Nanobody variants against ribosomal protein uL22

The target was large ribosomal subunit protein uL22 from Planctomycetota.

Target sequence: MSFRAAHRYARISPRKVRPLADMIRGRFADEALDILRYQPHRGARMLEKVLRSALGNAQDPDQNPGQTIRVDRLVVVDARVDGGPMFKRMRPRARGMAFLIKKRTSHIHVALEDINEL

Starting nanobody, numbered sequentially along the chain: QVQLVESGGALVQPGGSLRLSCAASGRTFSELSMLWYRQAPGKEREWVAYIAFGTNRTLYEDSVKGRFTISRDDARNTVYLQMNSLKPEDTAVYYCAAVSHTGRQTYKYWGQGTQVTVSS

Modelled complex:
């Protein structure tokens, strides 16, 4: 059984989140949280939120009726960052000129499984 | 690919000690997280111990904490499980496993197992 969460259309470039996702892939969920907690980047906060959402789904009794889920046995089996749409924005500059600025987005995915079920 | 070969399983008396070894080949060992699992007769395989690549952070299943110690020797491409204060309920086939964190997907590799029997 896999417990999943995602943050689609995150306002951050995939280049900034993928290294963080790589750091947590394959690790226990609580170890992954410790790793992310000490990362200063905005992407770490976003990925941490997705990881915590997946943990919340694992602890939801409606999704796991009749089962006790050991959170300390959950492993990050997937941590994936897909590229999302790029948005174009115009920034005013001196003398009435404007510049096109491209803003990239990401789809951040996390999945957890019990280490005994790997 | 990674190949894992366990050794050191034996018959021991309750309260005794045993050290299991798992030799790895085929990939850069220092990039692998290493695990021990066990399977008692008629039961499902269960996780026992974990040691992370890089950091060497260790984690243990509750029933073995304080009695079992996982360690690794990257120069010898070997992971160990030191088992102290052994109990009859520790009787199982012990499996070494490795997890590769490189690439886009996490891959898991298994050894063939080594038998540990704790009996009078």
């Amino acid at each position: 059984m896999s417990f999943r969460a995602a943050h689609r259309y995150a306002r951050i470039s995939p280049r900034k989140v993928r290294p963080l996702a790589d750091m947590i892939r394959g690790r226990f969920a609580d170890e992954a949280l410790d790793i992310l907690r000490y990362q200063p980047h905005r992407g770490a906060r976003m990925l941490e939120k997705v990881l915590r959402s997946a943990l919340g789904n694992a602890q939801d009794p409606d999704q796991n009726p009749g089962q006790t889920i050991r959170v300390d046995r959950l492993v990050v089996v997937d941590a994936r960052v897909d590229g999302g749409p790029m948005f174009k924005r115009m920034r005013p500059r001196a003398r009435g000129m404007a510049f096109l600025i491209k803003k990239r987005t990401s789809h951040i995915h996390v999945a957890l499984e019990d280490i005994n079920e790997l | 690919q990674v190949q894992l070969v366990e050794s050191g399983g034996a018959l021991v008396q309750p309260g005794g000690s045993l050290r299991l070894s798992c030799a790895a080949s085929g990939r850069t060992f220092s990039e692998l997280s290493m695990l021990w699992y066990r399977q008692a007769p008629g039961k499902e395989r269960e996780w026992v111990a974990y040691i992370a690549f890089g950091t060497n952070r260790t984690l243990y299943e509750d029933s073995v904490k304080g009695r079992f110690t996982i360690s690794r020797d990257d120069a010898r491409n070997t992971v160990y499980l030191q088992m102290n204060s052994l109990k009859p309920e520790d009787t199982a086939v012990y499996y070494c496993a490795a997890v590769s964190h490189t690439g886009r997907q996490t891959y898991k590799y298994w050894g063939q197992g080594t038998q540990v029997t704790v009996s009078s």

All structures and binding outcomes here were computed rather than measured.

Round 1 introduced Y to L at position 50 and T to Q at position 106, and the nanobody was predicted to bind neither more tightly nor more weakly. In CDR2, leucine kept the packing against target F28 but lost tyrosine's hydrogen bond to target E31. In CDR3, Q106 settled against target V77. The pose shifted too, so gains and losses may have cancelled. The starting design remained the parent.

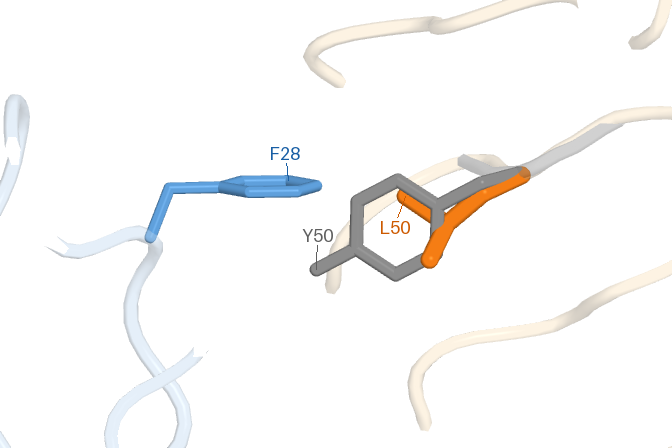
Y to L at position 50 near target F28, with the old binder overlaid on the new pose, the old side chain gray, the new one orange and target residues blue. These views use one predicted model apiece and draw its polar contacts as dashes; the text counts only contacts that most of the models share.

Round 2 made the mutation F to W at position 53, and predicted binding was preserved. Phenylalanine had only grazed target R27, whereas tryptophan packed against it and hydrogen-bonded to it through the binder backbone. These added contacts brought no clear benefit, and the mutation was dropped.

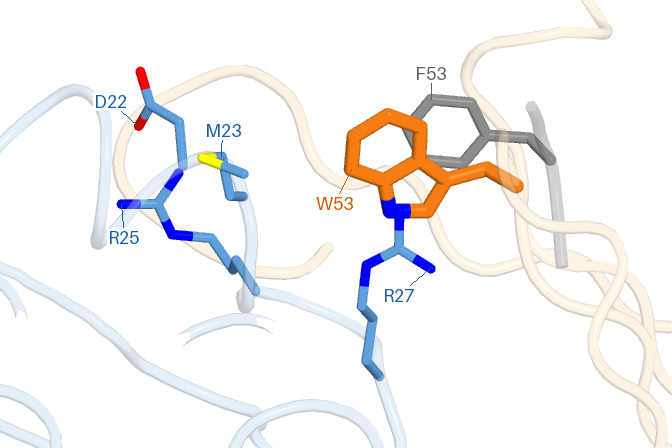
F to W at position 53, with target D22, M23, R25 and R27.

Next came T to L at position 55 with R to T at position 104, which didn't change predicted binding. L55 rested on target R27, which threonine had only brushed, while position 104 stayed at the fringe near target R25. Neither mutation was kept.

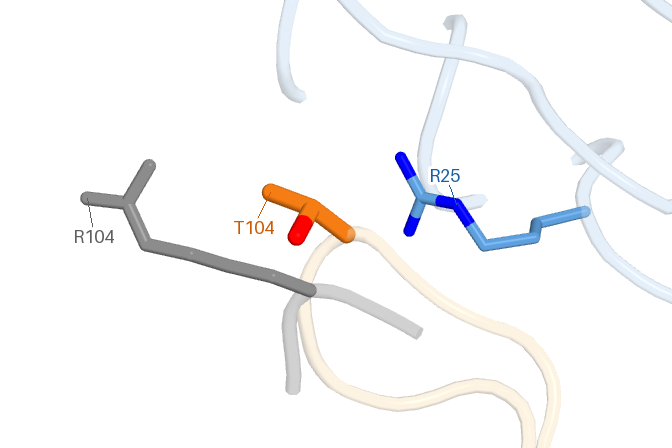
R to T at position 104, beside target R25.

The round 4 variant, A to E at position 52 plus K to I at position 108, was modelled as on par with the parent. E52 formed a salt bridge with target R27, which alanine had hardly reached, and I108 lay against target L118 as lysine had. Both were tolerated, but the parent stayed.

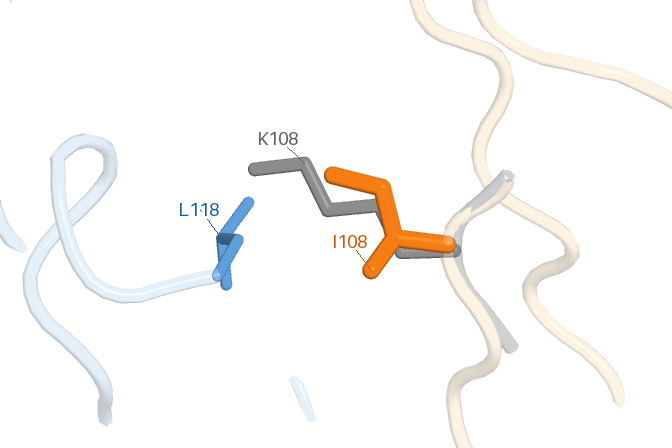
K to I at position 108 near target L118, with the old binder overlaid on the new pose.

Once R to S at position 57 and H to Q at position 101 went in for round 5, expected affinity stayed about level. Serine gave up arginine's salt bridge to target D34 and its packing on target E31. Position 101 left target R25 and G26 for target R4 and D78. This was a different pose, so it said little about either residue's value in the original one, and it was not carried forward.

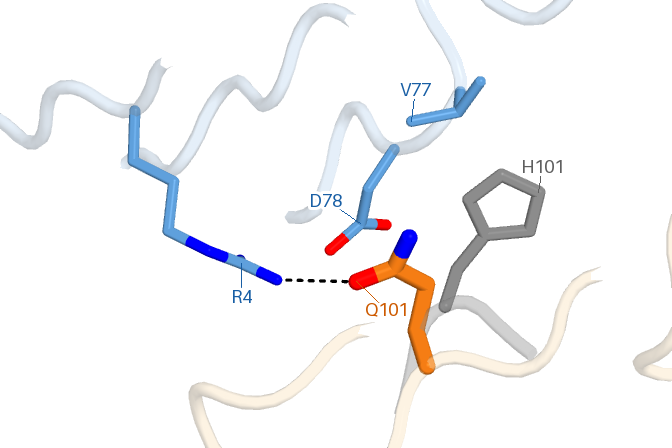
H to Q at position 101 with target R4, V77 and D78, the old binder overlaid on the new pose.

Round 6 paired R to Y at position 57 with H to T at position 101, and computed binding held steady. Y57 still covered target E31, without the salt bridge to target D34. T101 packed against target R25 and G26 but lacked histidine's hydrogen bond to the target backbone. Those polar contacts seemed replaceable, and the parent was unchanged.

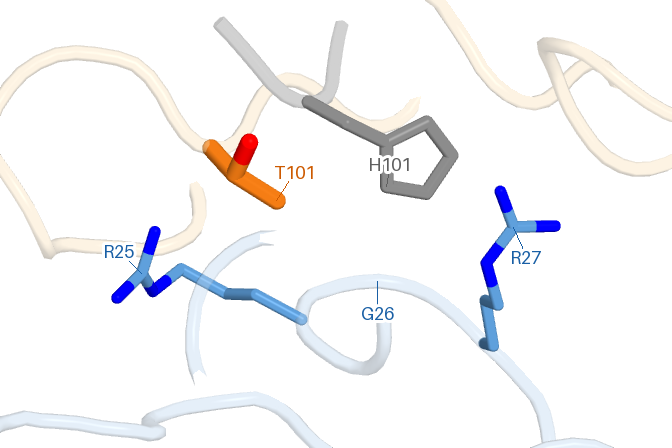
H to T at position 101, with target R25, G26 and R27.

Round 7 brought T to I at position 106 and K to N at position 108, which helped predicted binding. Threonine had only skimmed target V77, whereas isoleucine packed against it, a natural pairing of hydrophobic side chains. N108 lost lysine's contact with target L118, and binder W47 gained one with target R73. I106 looked the likelier contributor, though neither mutation was tested alone. This variant became the parent.

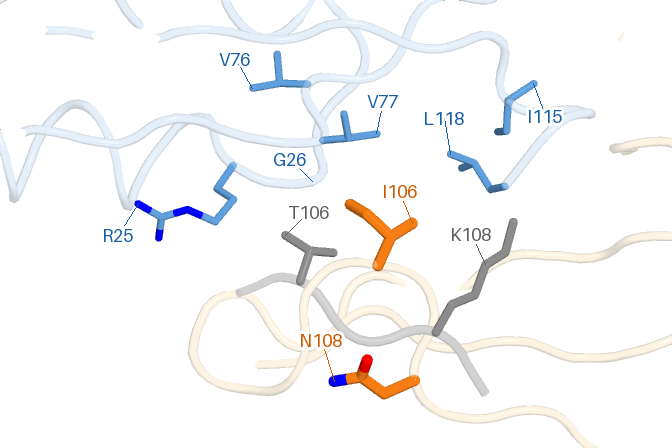
T to I at position 106 and K to N at position 108, with target residues including V77, I115 and L118.

The round 8 variant, Q to Y at position 105, was predicted to roughly match the new parent. Glutamine had no consistent target contact, and the larger ring only just reached target R25, apparently too little to matter. It was set aside.

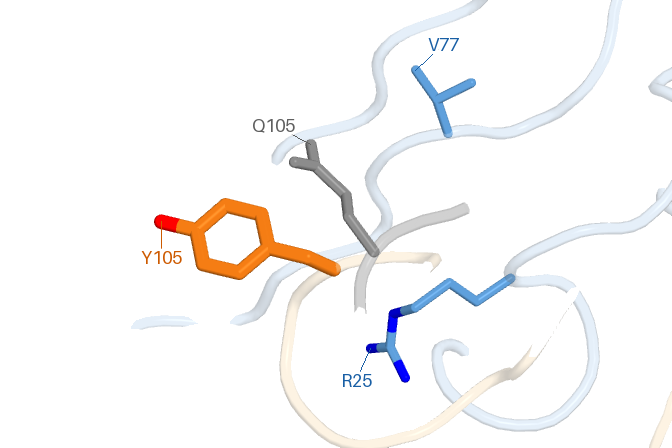
Q to Y at position 105, with target R25 and V77.

With A to R at position 52 in round 9, the nanobody became a far weaker binder in the prediction. No reliable pose emerged, so there were no new contacts to interpret. Alanine had sat close to target R27 and E31. Since glutamate had been tolerated here, a long, positively charged side chain beside target R27 was a plausible problem. The parent kept its alanine.

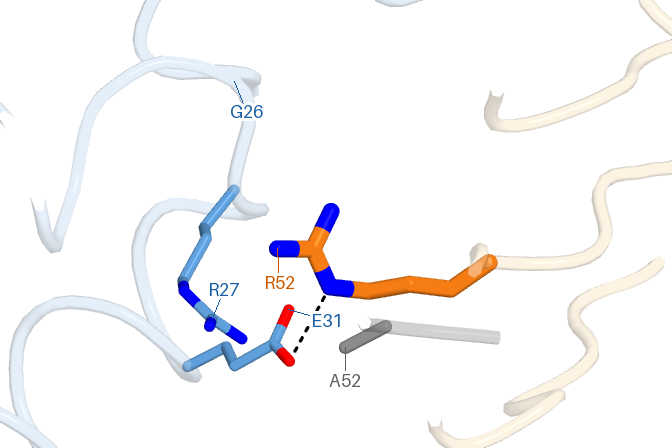
A to R at position 52, with target G26, R27 and E31.

Round 10 combined A to V at position 52 with F to H at position 53, and predicted binding diminished. V52 gained packing on target G26, but H53 lost the packing and backbone hydrogen bond that F53 made with target R27 in this parent. Binder Y50 also lost its hydrogen bond to target E31. Position 53 may need a large hydrophobic ring, as tryptophan had been acceptable, but valine could have shared the blame. Both were discarded.

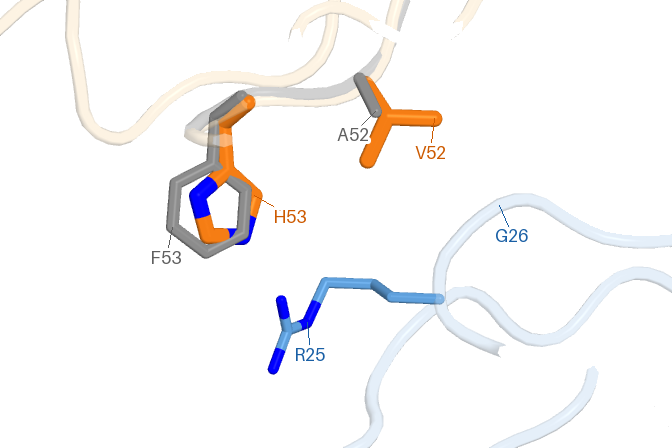
A to V at position 52 and F to H at position 53 near target R25 and G26, with the old binder overlaid on the new pose.

Round 11 turned to Y to K at position 50 with V to S at position 99, which badly hurt predicted binding. Y50 had packed against target F28 and hydrogen-bonded to target E31, while V99 had made only glancing contact with target G26. The variant could not be placed reliably and was rejected. The old contacts made position 50 the likelier cause, without clearing the serine.

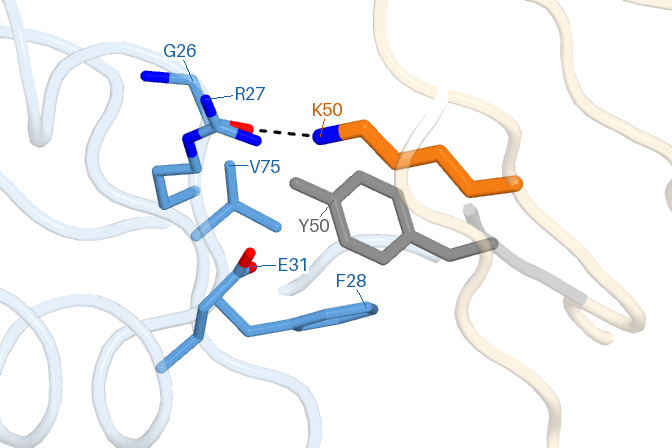
Y to K at position 50, with target G26, R27, F28, E31 and V75.

The round 12 variant, Y to F at position 50, was modelled as a looser binder than the parent. Phenylalanine lay against target F28 and I115 but had no hydroxyl to offer target E31. Binder W47 also came off target F28, and binder R57 lost its salt bridge to target D34. The hydroxyl appeared to help in this pose, and the mutation was not kept.

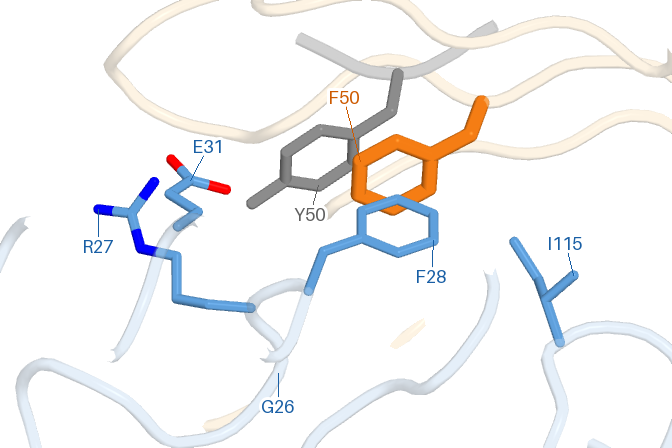
Y to F at position 50, with target residues including F28, E31 and I115.

Once Y to M at position 50 was introduced in round 13, predicted binding weakened. Methionine kept contact with target F28 but not E31, and binder R57 moved its salt bridge from target D34 to E31. Hydrophobic packing alone seemed not to replace tyrosine here. Leucine had broken even earlier, but with a second mutation and a shifted pose. The parent stood.

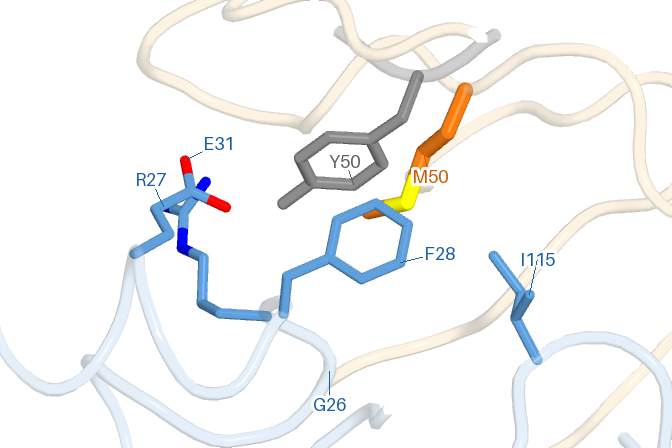
Y to M at position 50, with target residues including F28, E31 and I115.

Round 14 made the mutations R to S at position 57 and Y to F at position 107, and computed binding was preserved. Serine traded arginine's salt bridges with target D30 and D34 for a hydrogen bond to target E31, again suggesting those bridges were dispensable. Neither ring at position 107 engaged the target consistently. The pair was not retained.

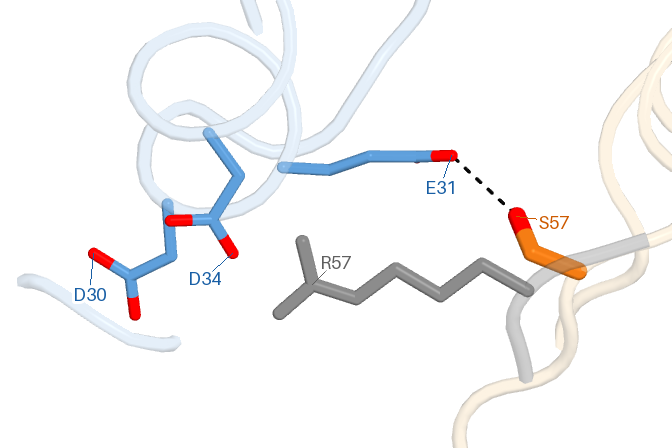
R to S at position 57, with target D30, E31 and D34.

Round 15 brought G to E at position 103 and N to K at position 108, which improved predicted binding. G103 had no stable contact in this parent, whereas E103 hydrogen-bonded to target R25, using its backbone rather than its charge. The restored K108 packed against target L118 and bonded to that residue's backbone. Binder H101 and Q105 also gained packing on target R25 and D78, respectively. CDR3 seemed better seated overall, though the credit could not be divided. This became the parent.

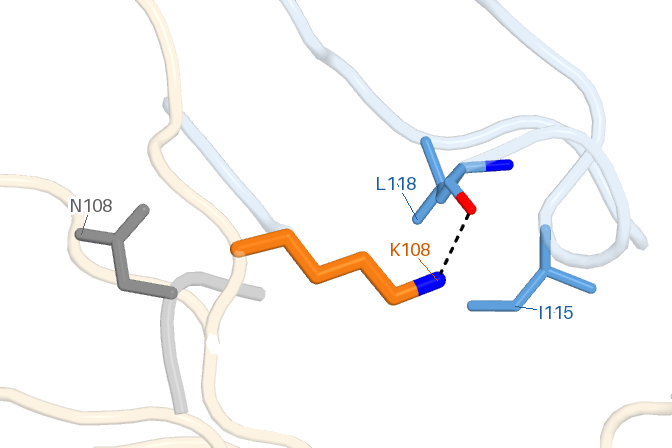
N to K at position 108, with target I115 and L118.

The round 16 variant, T to Q at position 55, was predicted to bind far more loosely than the parent. Threonine had hydrogen-bonded to target E31, but glutamine found no lasting contact, and the new packing by binder H101 and Q105 disappeared. A short hydroxyl side chain probably suited this spacing. Leucine may have been tolerated in round 3 because T55 had not yet formed that bond. Threonine stayed.

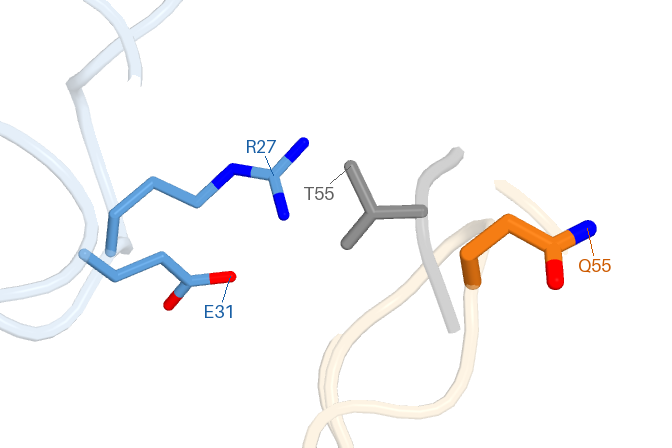
T to Q at position 55, with target R27 and E31.

With Y to D at position 50 in round 17, the nanobody became a tighter binder in the prediction. Aspartate gave up tyrosine's contacts with target F28 and E31 and formed a salt bridge with target R73. The pose shifted, bringing binder A52 onto target F28 and moving binder Y37's hydrogen bond from target I115 to N116. The negative charge apparently supported an arrangement that leucine, phenylalanine and methionine could not, and that lysine would have opposed. The mutation was kept.

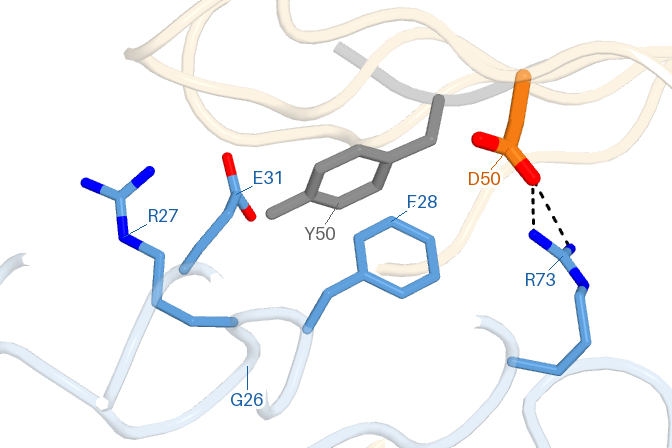
Y to D at position 50, with target residues including F28, E31 and R73.

That variant was the best overall, with far better predicted binding than the start. It carried Y to D at position 50, G to E at position 103 and T to I at position 106, while position 108 had returned to lysine.

Final sequence: QVQLVESGGALVQPGGSLRLSCAASGRTFSELSMLWYRQAPGKEREWVADIAFGTNRTLYEDSVKGRFTISRDDARNTVYLQMNSLKPEDTAVYYCAAVSHTERQIYKYWGQGTQVTVSS

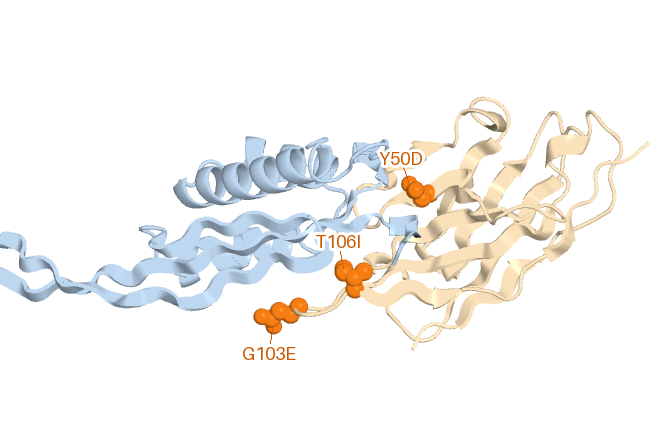
The whole final complex, with the target pale blue, the binder pale orange and side chains that differ from the start as orange spheres.

Overall, the predictions favored a binder that gripped the target's R25 to F28 loop and the nearby helices. In CDR2, that meant aspartate at position 50 for target R73, a small alanine at 52 against target F28, a large aromatic at 53 on target R27, and threonine at 55 for target E31. In CDR3, they favored a hydrophobic residue at 106 against target V77 and L118, along with the combination of E103 at target R25 and K108 at target L118, although that evidence came from paired mutations. Binder L35, Y37 and W47 covered target I115, N116 and R73 but were never varied, while positions 57 and 101 tolerated substitution.

The predictions argued against arginine at 52, glutamine at 55, and a purely hydrophobic replacement for tyrosine at 50 on its own. They also disfavored the binder pairs K50 with S99 and V52 with H53.